Redesigning a nanobody against a PilT domain protein

The target, a PilT protein domain-containing protein from Gammaproteobacteria, has this sequence: MYLLDTNVISELRKSGTNRLDQNVRRWAESVSAEHLYLSVITMAELEMGVLSLERRDPQQAMPLRIWLNQVVKTHFQGRILDITQNVASHYAQINVPNRVAVMDGLIAATAMANNLVVVTRNTADFPTVRAINPFEFE

The starting nanobody has this one: QVQLQESGGGLVQAGGSLRLSCKASGISSEFMLSTWYRQAPGKERELVALIDMSGTTKTVDSVKGRFTISRDNVQNTVYLEMNNLKPEDTAVYYCNAYARLNFLGYWGQGTQVTVSS

In silico complex, binder last:
């Protein structure tokens, strides 16, 4: 069971191009999509990215808006995890004695509360939980 | 594994019609979203039409009322019916689809549509 962070799901959007990292493609093909989860934090980050592009270049943003609304939200329906009291308790634990970045800490706490492995390009940002880097998948 | 193949392009007179097909092959061909894009020479690739898993469709304003997207789940094929074609519709047309099972998107190689005046 895996919790995808923003850099991984953004990479997966590049599917079907020569721009998608081949290791990430192989990893995605090796796992069942029903075992993939998102945090509401990741959903917020994706939405902020789409909103920002819509302000600058609405025509370029249209495929990204469609992907977020029609692919991501549909695919992960029932598998987008909230920040609960239990998540907040884990969040507090991972920030003592050493603080972590807020968004990374909330993703880590979500993974701890739900027994998930964080999937990220930056495993060093998640020292308190199991994390894997699909860009290094053999 | 999953492959998309476009067909049905060609040369047509202005006012004419074409039907493009995008046939999917592979172990899993069920798609959450299927989309037609086009790219005219020297221009960026642009969205034309889409159809989701429920069969809900959307077309961009420049082709609304002239182009219709549809799907045949038995044939694993997505169609683009193009009517009242104009020279500005001249482009390479690409299909794109996101698979339900692995969250991956796939692209076809494209089919040329040329509309002469």
């Amino acid at each position: 069971m895996y919790l995808l962070d923003t850099n991984v799901i953004s990479e997966l959007r590049k599917s079907g191009t020569n721009r998608l990292d081949q290791n990430v493609r192989r990893w995605a093909e090796s796992v069942s999509a029903e075992h993939l989860y998102l945090s509401v934090i990741t959903m917020a980050e994706l939405e902020m990215g789409v909103l920002s592009l819509e302000r600058r270049d609405p025509q370029q943003a249209m495929p990204l808006r469609i992907w977020l609304n029609q692919v991501v939200k549909t695919h992960f329906q029932g598998r987008i995890l909230d920040i609960t009291q239990n998540v907040a308790s884990h969040y507090a634990q991972i920030n003592v004695p050493n603080r972590v970045a807020v968004m990374d800490g909330l993703i880590a706490a979500t993974a701890m509360a739900n027994n998930l492995v964080v999937v990220t390009r930056n495993t060093a940002d998640f020292p308190t939980v199991r994390a894997i880097n699909p860009f290094e998948f053999e | 594994q999953v492959q998309l193949q476009e067909s049905g392009g060609g040369l047509v007179q202005a006012g004419g019609s074409l039907r493009l097909s995008c046939k999917a092959s592979g172990i899993s061909s069920e798609f959450m979203l299927s989309t037609w894009y086009r790219q005219a020479p020297g221009k960026e690739r642009e969205l034309v039409a889409l159809i989701d898993m429920s069969g809900t469709t959307k077309t961009v304003d420049s082709v609304k009322g002239r182009f219709t997207i549809s799907r045949d789940n038995v044939q694993n094929t997505v169609y683009l019916e193009m009517n009242n074609l104009k020279p500005e519709d001249t482009a390479v047309y690409y299909c794109n689809a996101y698979a339900r099972l692995n969250f991956l998107g796939y692209w076809g190689q494209g089919t040329q549509v040329t509309v002469s005046s």

Let us begin with the site. One side is helical and largely hydrophobic, running through target Met62, Ile66, Trp67, Val71, His75 and Phe76. Next to it lie target Ile9, Leu12 and Arg13, a loop containing Ser15 and Gly16, and the stretch around Glu29. The nanobody approaches with its CDR loops and part of its framework. Numbering is sequential along each chain and follows no antibody scheme.

All the structures and binding effects we will discuss are computed, not measured. Each variant is made from the best design so far, which we call the parent, and is compared with it.

1. We start with Phe103Asp, in CDR3. The binder's phenylalanine sits in a pocket formed by target Ile9, Leu12, Trp67, Val71, Val72, His75 and Phe76. The predicted effect on binding is about neutral, and the parent stays. Aspartate only grazes target Leu12, and the nanobody settles differently: its Leu47 gains a backbone hydrogen bond to target Gln60, and its Leu50 reaches target Met62 and Pro63. These gains may offset the emptied pocket, so we should not conclude that the pocket welcomes a charge.

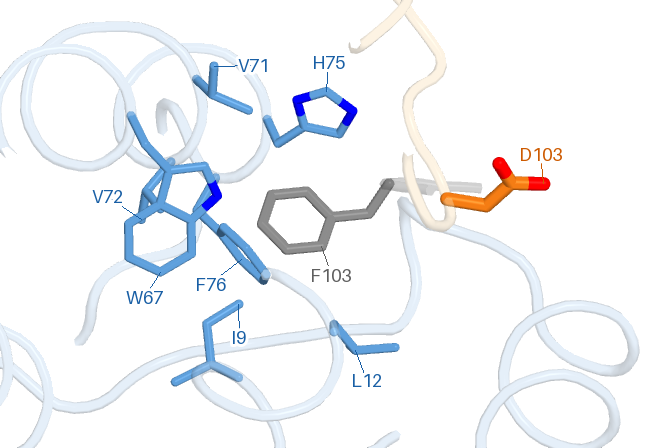
Phe103Asp, with the old side chain in gray, the new one in orange and target residues, including Leu12, Trp67 and Phe76, in blue. Each close-up shows one of several predicted models, with close polar atoms joined by dashes; the description keeps to bonds found in a majority of the models.

2. Next is Gly105Tyr, also in CDR3. The glycine's backbone hydrogen-bonds to target Ser15 and to the backbone of target Gly16. When tyrosine is introduced, predicted binding is weakened, and we keep the parent. The variant cannot be placed reliably on the target, so there are no new contacts to read. Plausibly, a backbone lying this close to the target loop leaves little room for a ring.

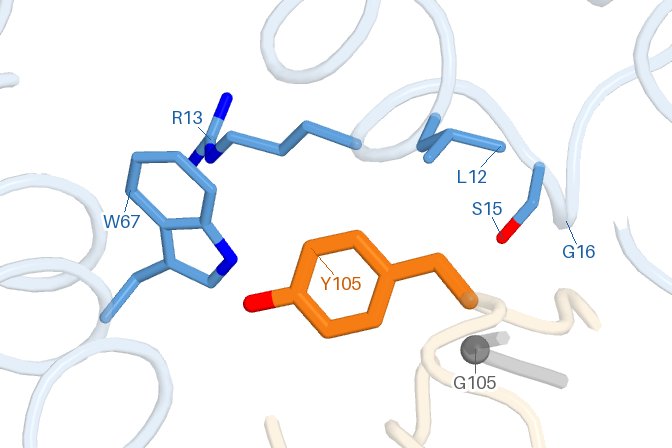
Gly105Tyr, shown with target Arg13, Ser15, Gly16 and Trp67.

3. Leu33Arg takes us to CDR1, where the binder's leucine rests against target Ile66, Gln70 and Val71. For this variant, the computed strength of binding shrinks, and the replacement is dropped. Again no dependable arrangement of the complex emerges. The likely difficulty is a long, charged side chain on a mostly hydrophobic patch that offers it no acidic partner.

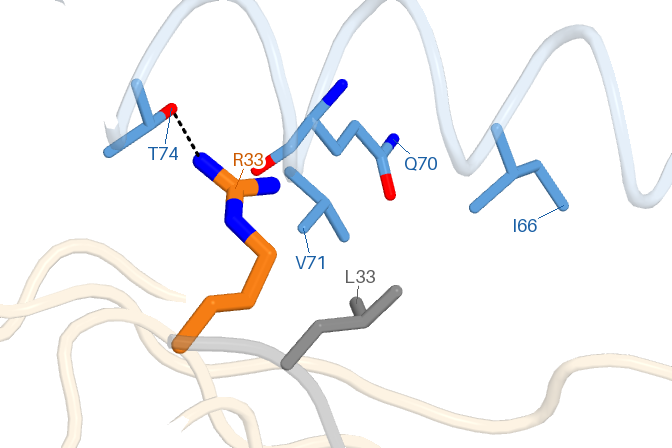
Leu33Arg, shown with target Ile66, Gln70, Val71 and Thr74.

4. Gly105Leu returns to the binder glycine that bonds to target Ser15 and Gly16. With leucine, the modelled hold on the target loosens, so the parent stands. Leucine touches both target residues and keeps the bond to Ser15, but the backbone pairing with Gly16 is gone. It seems that side-chain contact here does not repay the loss of close backbone approach.

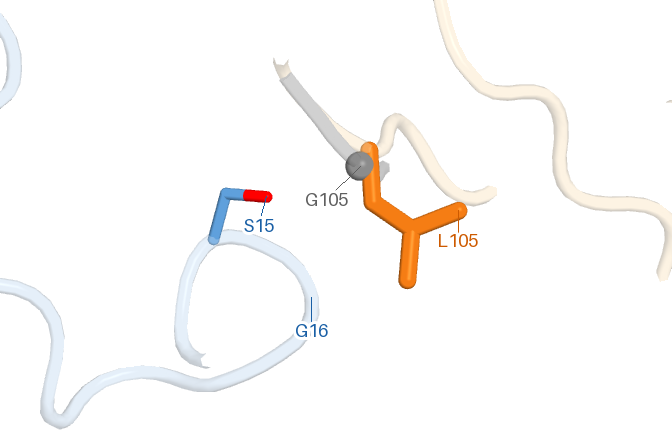
Gly105Leu, shown with target Ser15 and Gly16.

5. Now consider Asn102Leu, in CDR3, where the asparagine only brushes target Ala33. Predicted affinity improves greatly, and this variant becomes the parent. Yet the leucine itself makes only glancing contact with target His75. Elsewhere, binder Leu33 gains target Trp67 and binder Leu50 gains target Met62 and Pro63, while binder Phe103 loses target Val71 and Val72. These contacts do not explain so large a gain; an effect on the shape of CDR3 is one possibility.

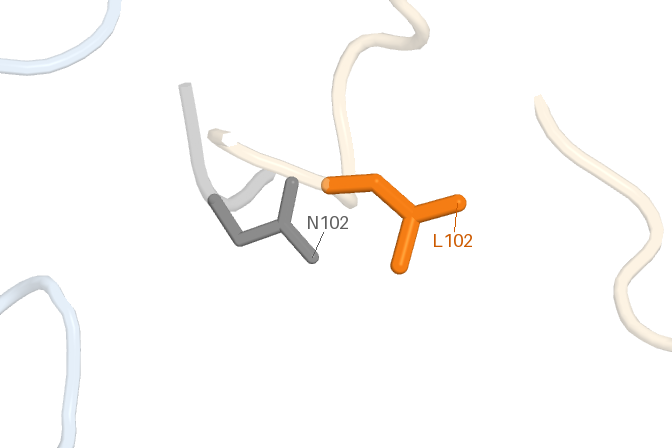
Asn102Leu, with the old binder laid onto the new pose and no target residue close enough to be drawn.

6. Tyr98Trp exchanges one CDR3 aromatic for another. The tyrosine hydrogen-bonds to the backbone of target Arg13 and Gly16 and lies against Gly16, Trp67 and Val71. The replacement is predicted to be favorable for binding, and we carry it forward. Tryptophan gives up those hydrogen bonds but spans target Arg13, Ser15, Trp67 and Val71. The nanobody moves somewhat, rearranging the contacts of its Leu33 and Leu47, and its Ala99 gains a backbone hydrogen bond to target His75. The broader ring probably bridges the two sides of the site better.

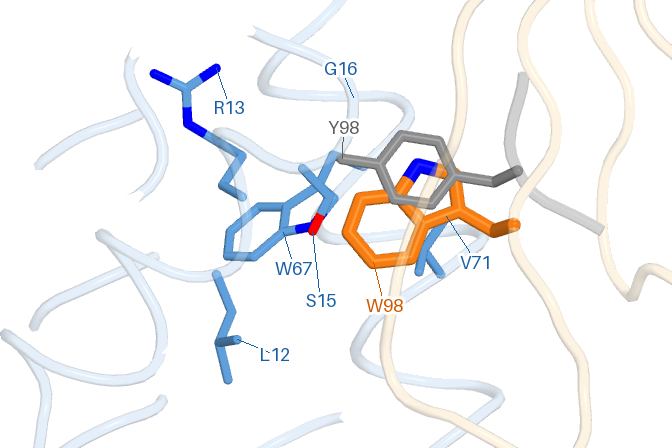
Tyr98Trp, shown with target Arg13, Ser15, Gly16, Trp67 and Val71.

7. Phe103Tyr adds a hydroxyl to the binder ring that, in this parent, fills the pocket from target Ile9 and Leu12 across to Trp67 and Phe76. The computed effect on binding is a reduction, and phenylalanine stays. Tyrosine keeps target Leu12 and His75 but turns toward Ala28 and Ala33, hydrogen-bonding to the Ala28 backbone. The nanobody is displaced, and its Ala99 loses the bond to target His75. Presumably the pocket cannot accommodate the hydroxyl, and the ring gives up burial to find it a partner.

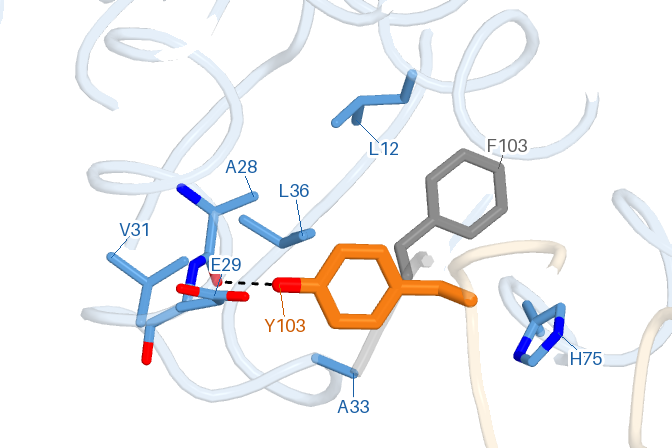
Phe103Tyr, shown with target Leu12, Ala28, Ala33 and His75.

8. Leu50Trp+Asp52Asn brings two replacements to CDR2. The leucine touches target Ile66, while the aspartate has no consistent contact with the target. When the pair is introduced, predicted binding is improved, and both enter the parent. Tryptophan covers target Ile66 and Gln70, asparagine hydrogen-bonds to Gln70, and binder Leu33 regains target Ile66. A wider ring and a neutral amide both look suited to this helix face, but since they arrive together, we cannot credit either alone.

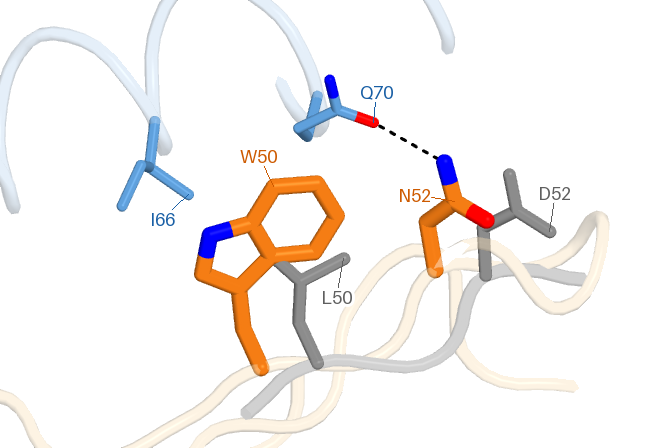
Leu50Trp+Asp52Asn, shown with target Ile66 and Gln70.

9. Trp98Arg+Gly105Asn alters two CDR3 residues. The tryptophan contacts target Arg13, Ser15, Trp67 and Val71, and the glycine bonds to target Ser15 and Gly16. For this variant, the expected strength of binding shrinks sharply, and neither replacement is kept. The nanobody adopts a different placement, with arginine against target Glu29 and asparagine bonded to the backbone of target Val31 and Ala33. Both original sets of contacts vanish, which probably explains the loss, though we cannot divide the blame.

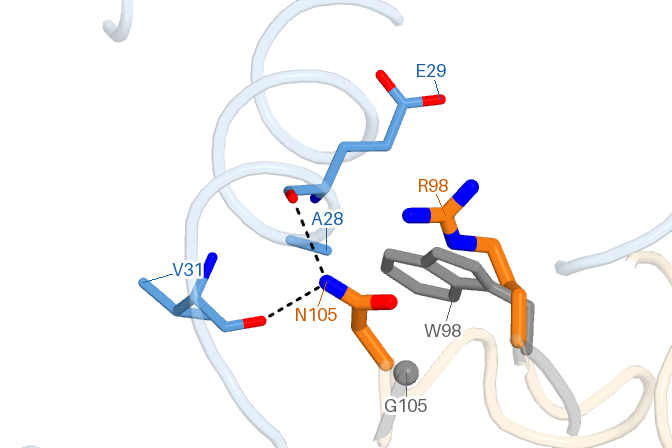
Trp98Arg+Gly105Asn, with the old binder laid onto the new pose, shown with target Ala28, Glu29 and Val31.

10. Met32Leu is in CDR1, where the binder's methionine now lies against target Thr74 and His75. With leucine, the predicted hold on the target is essentially unchanged, and we keep methionine. Leucine meets the same target residues, and binder Leu102 adds a backbone hydrogen bond to target His75. Apparently either medium-sized hydrophobic side chain serves here.

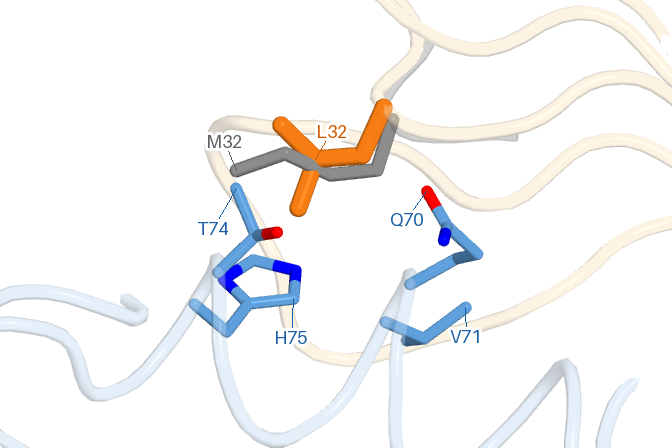
Met32Leu, shown with target Gln70, Val71, Thr74 and His75.

11. Next comes Trp50Ser+Trp98Gln. Binder Trp50 covers target Ile66 and Gln70, and binder Trp98 reaches from target Arg13 and Ser15 to Trp67 and Val71. Computed affinity worsens greatly, and the parent is retained. No trustworthy model of the complex results. Trading both broad rings for smaller polar groups likely removes much of the buried surface, although this variant cannot tell us which matters more.

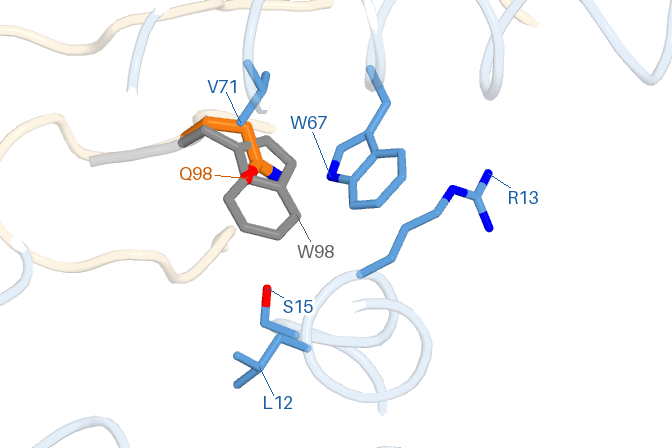
The Trp98Gln replacement, shown with target Arg13, Ser15, Trp67 and Val71.

12. Gly105Ile puts a branched side chain where the binder backbone bonds to target Ser15 and Gly16. It is predicted to be strongly unfavorable for binding, so glycine remains. Isoleucine touches target Ser15 and keeps that bond but, like leucine, loses the pairing with Gly16. Binder Trp107 picks up a bond to the target Gly16 backbone, while binder Tyr37, Trp98 and Phe103 lose target Pro63, Ser15 and Val72, respectively. Bulk at this position seems to disturb the fit well beyond its neighbors.

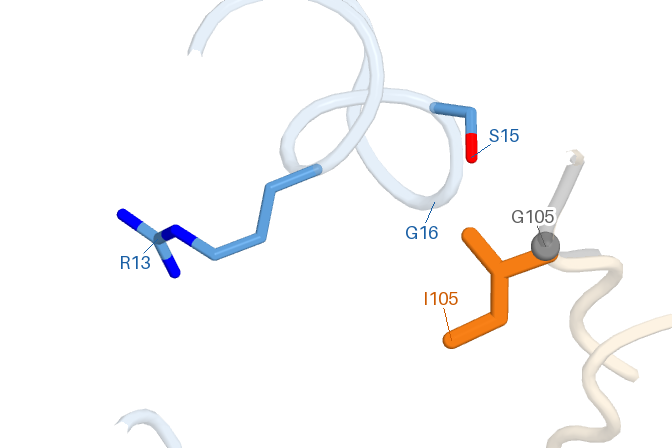
Gly105Ile, shown with target Arg13, Ser15 and Gly16.

13. Phe103Trp enlarges the binder ring in the pocket lined by target Ile9, Leu12, Trp67, Val71, Val72, His75 and Phe76. The modelled effect on binding is a large reduction, and the parent stays. Tryptophan retains most of the pocket but loses target Trp67. Despite some new contact with the target's Ser15 loop, binder Ala99 and Leu101 lose their backbone bonds to target His75 and Ala33, and binder Trp98 loses Ser15. Taken with the tyrosine result, this suggests a pocket with little room beyond phenylalanine.

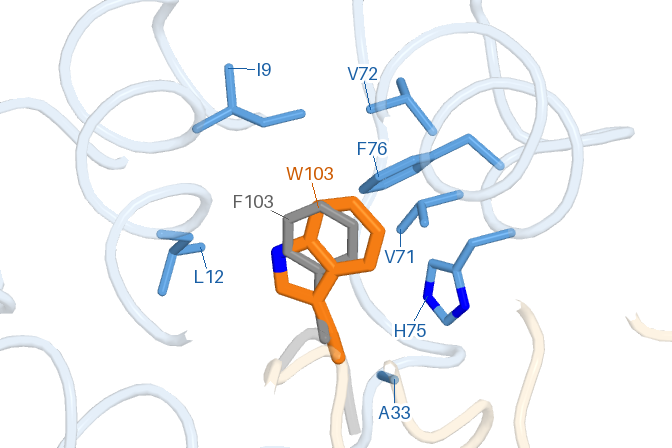
Phe103Trp, shown with target Ile9, Leu12, Val72, His75 and Phe76.

14. Leu101Gln+Leu102Phe changes adjacent CDR3 residues. Binder Leu101 pairs backbone to backbone with target Ala33, and binder Leu102 now leans against target Glu29. When both are introduced, predicted binding is left essentially unchanged, and neither is adopted. The new residues preserve both interactions. Binder Trp107 gains a bond to the target Gly16 backbone as binder Gly105 loses its own, and binder Trp98 loses target Ser15. The tolerance makes sense if position 101 works through its backbone and 102 accepts different hydrophobic shapes.

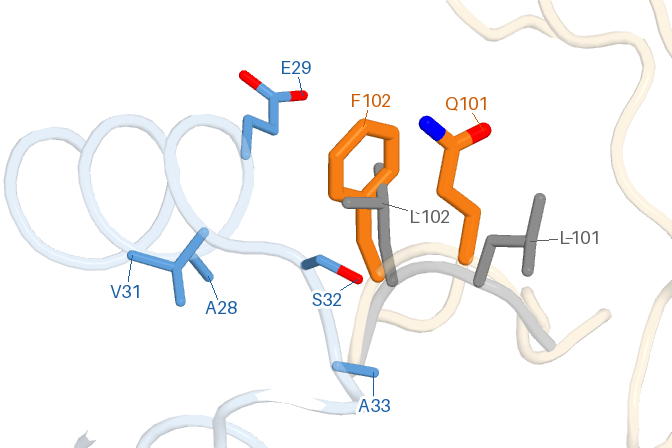
Leu101Gln+Leu102Phe, shown with target Glu29, Val31, Ser32 and Ala33.

15. Arg100Ser shortens a CDR3 side chain that only skims target Ala33 and His75. For this variant, the computed strength of binding persists, and we stay with the parent. Serine makes the same faint contacts, suggesting that neither the arginine's length nor its charge contributes much.

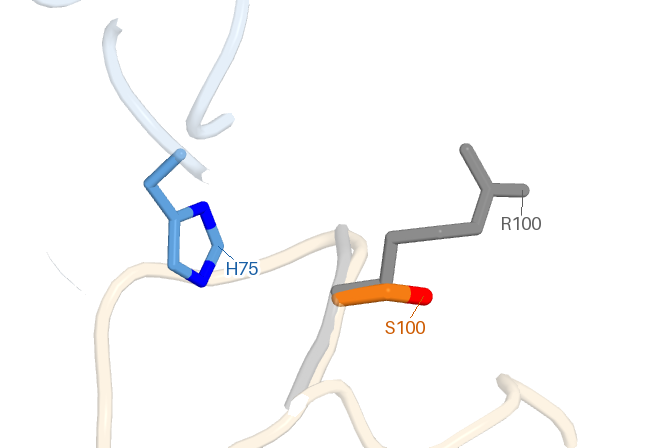
Arg100Ser, shown with target His75.

16. Trp98Tyr restores the starting residue where the binder's tryptophan contacts target Arg13, Ser15, Trp67 and Val71. With tyrosine, the predicted hold on the target loosens greatly, and tryptophan stays. Tyrosine hydrogen-bonds to the target Arg13 backbone and keeps Trp67 and Val71, but no longer lies against Arg13 and Ser15. As in variant 6, broad coverage appears to be worth more than the hydroxyl's bond.

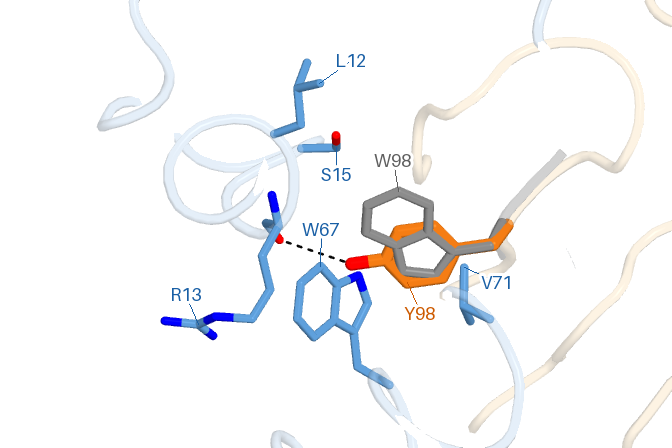
Trp98Tyr, shown with target Arg13, Ser15, Trp67 and Val71.

The best design overall is therefore variant 8, carrying Leu50Trp+Asp52Asn+Tyr98Trp+Asn102Leu. It is predicted to bind far better than the starting nanobody, and its interface is modelled with confidence.

Here is its sequence: QVQLQESGGGLVQAGGSLRLSCKASGISSEFMLSTWYRQAPGKERELVAWINMSGTTKTVDSVKGRFTISRDNVQNTVYLEMNNLKPEDTAVYYCNAWARLLFLGYWGQGTQVTVSS

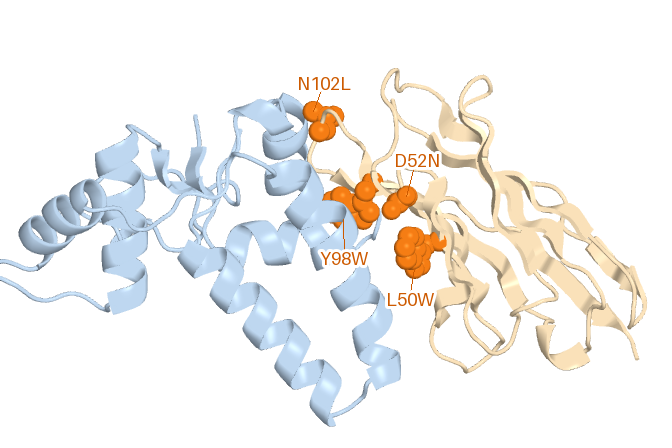
The whole final complex, with the target in pale blue, the binder in pale orange and the side chains that differ from the start as orange spheres.

So what does this target want from a binder? In CDR3, the predictions favor tryptophan at 98, bridging target Arg13 and Ser15 to Trp67 and Val71, and phenylalanine at 103, fitted to the hydrophobic pocket. They favor glycine at 105, whose backbone can approach target Ser15 and Gly16. At 102 they prefer leucine to asparagine, for reasons the contacts leave unclear. Along the target's Ile66 to Val71 helix, they favor leucine at binder position 33 and the combination of tryptophan at 50 with asparagine at 52. Binder positions 32, 100 and 101 look more forgiving, at least of the replacements tried.

The predictions argue against arginine at 33, bulk at 105, a ring larger than phenylalanine at 103, and shrinking the tryptophan at 98. Aspartate at 103 is neutral only as tested in the starting design, and with a repositioned binder. Overall, the models favor well-fitted hydrophobic side chains, with the CDR3 backbone left free to hydrogen-bond along the edges of the site.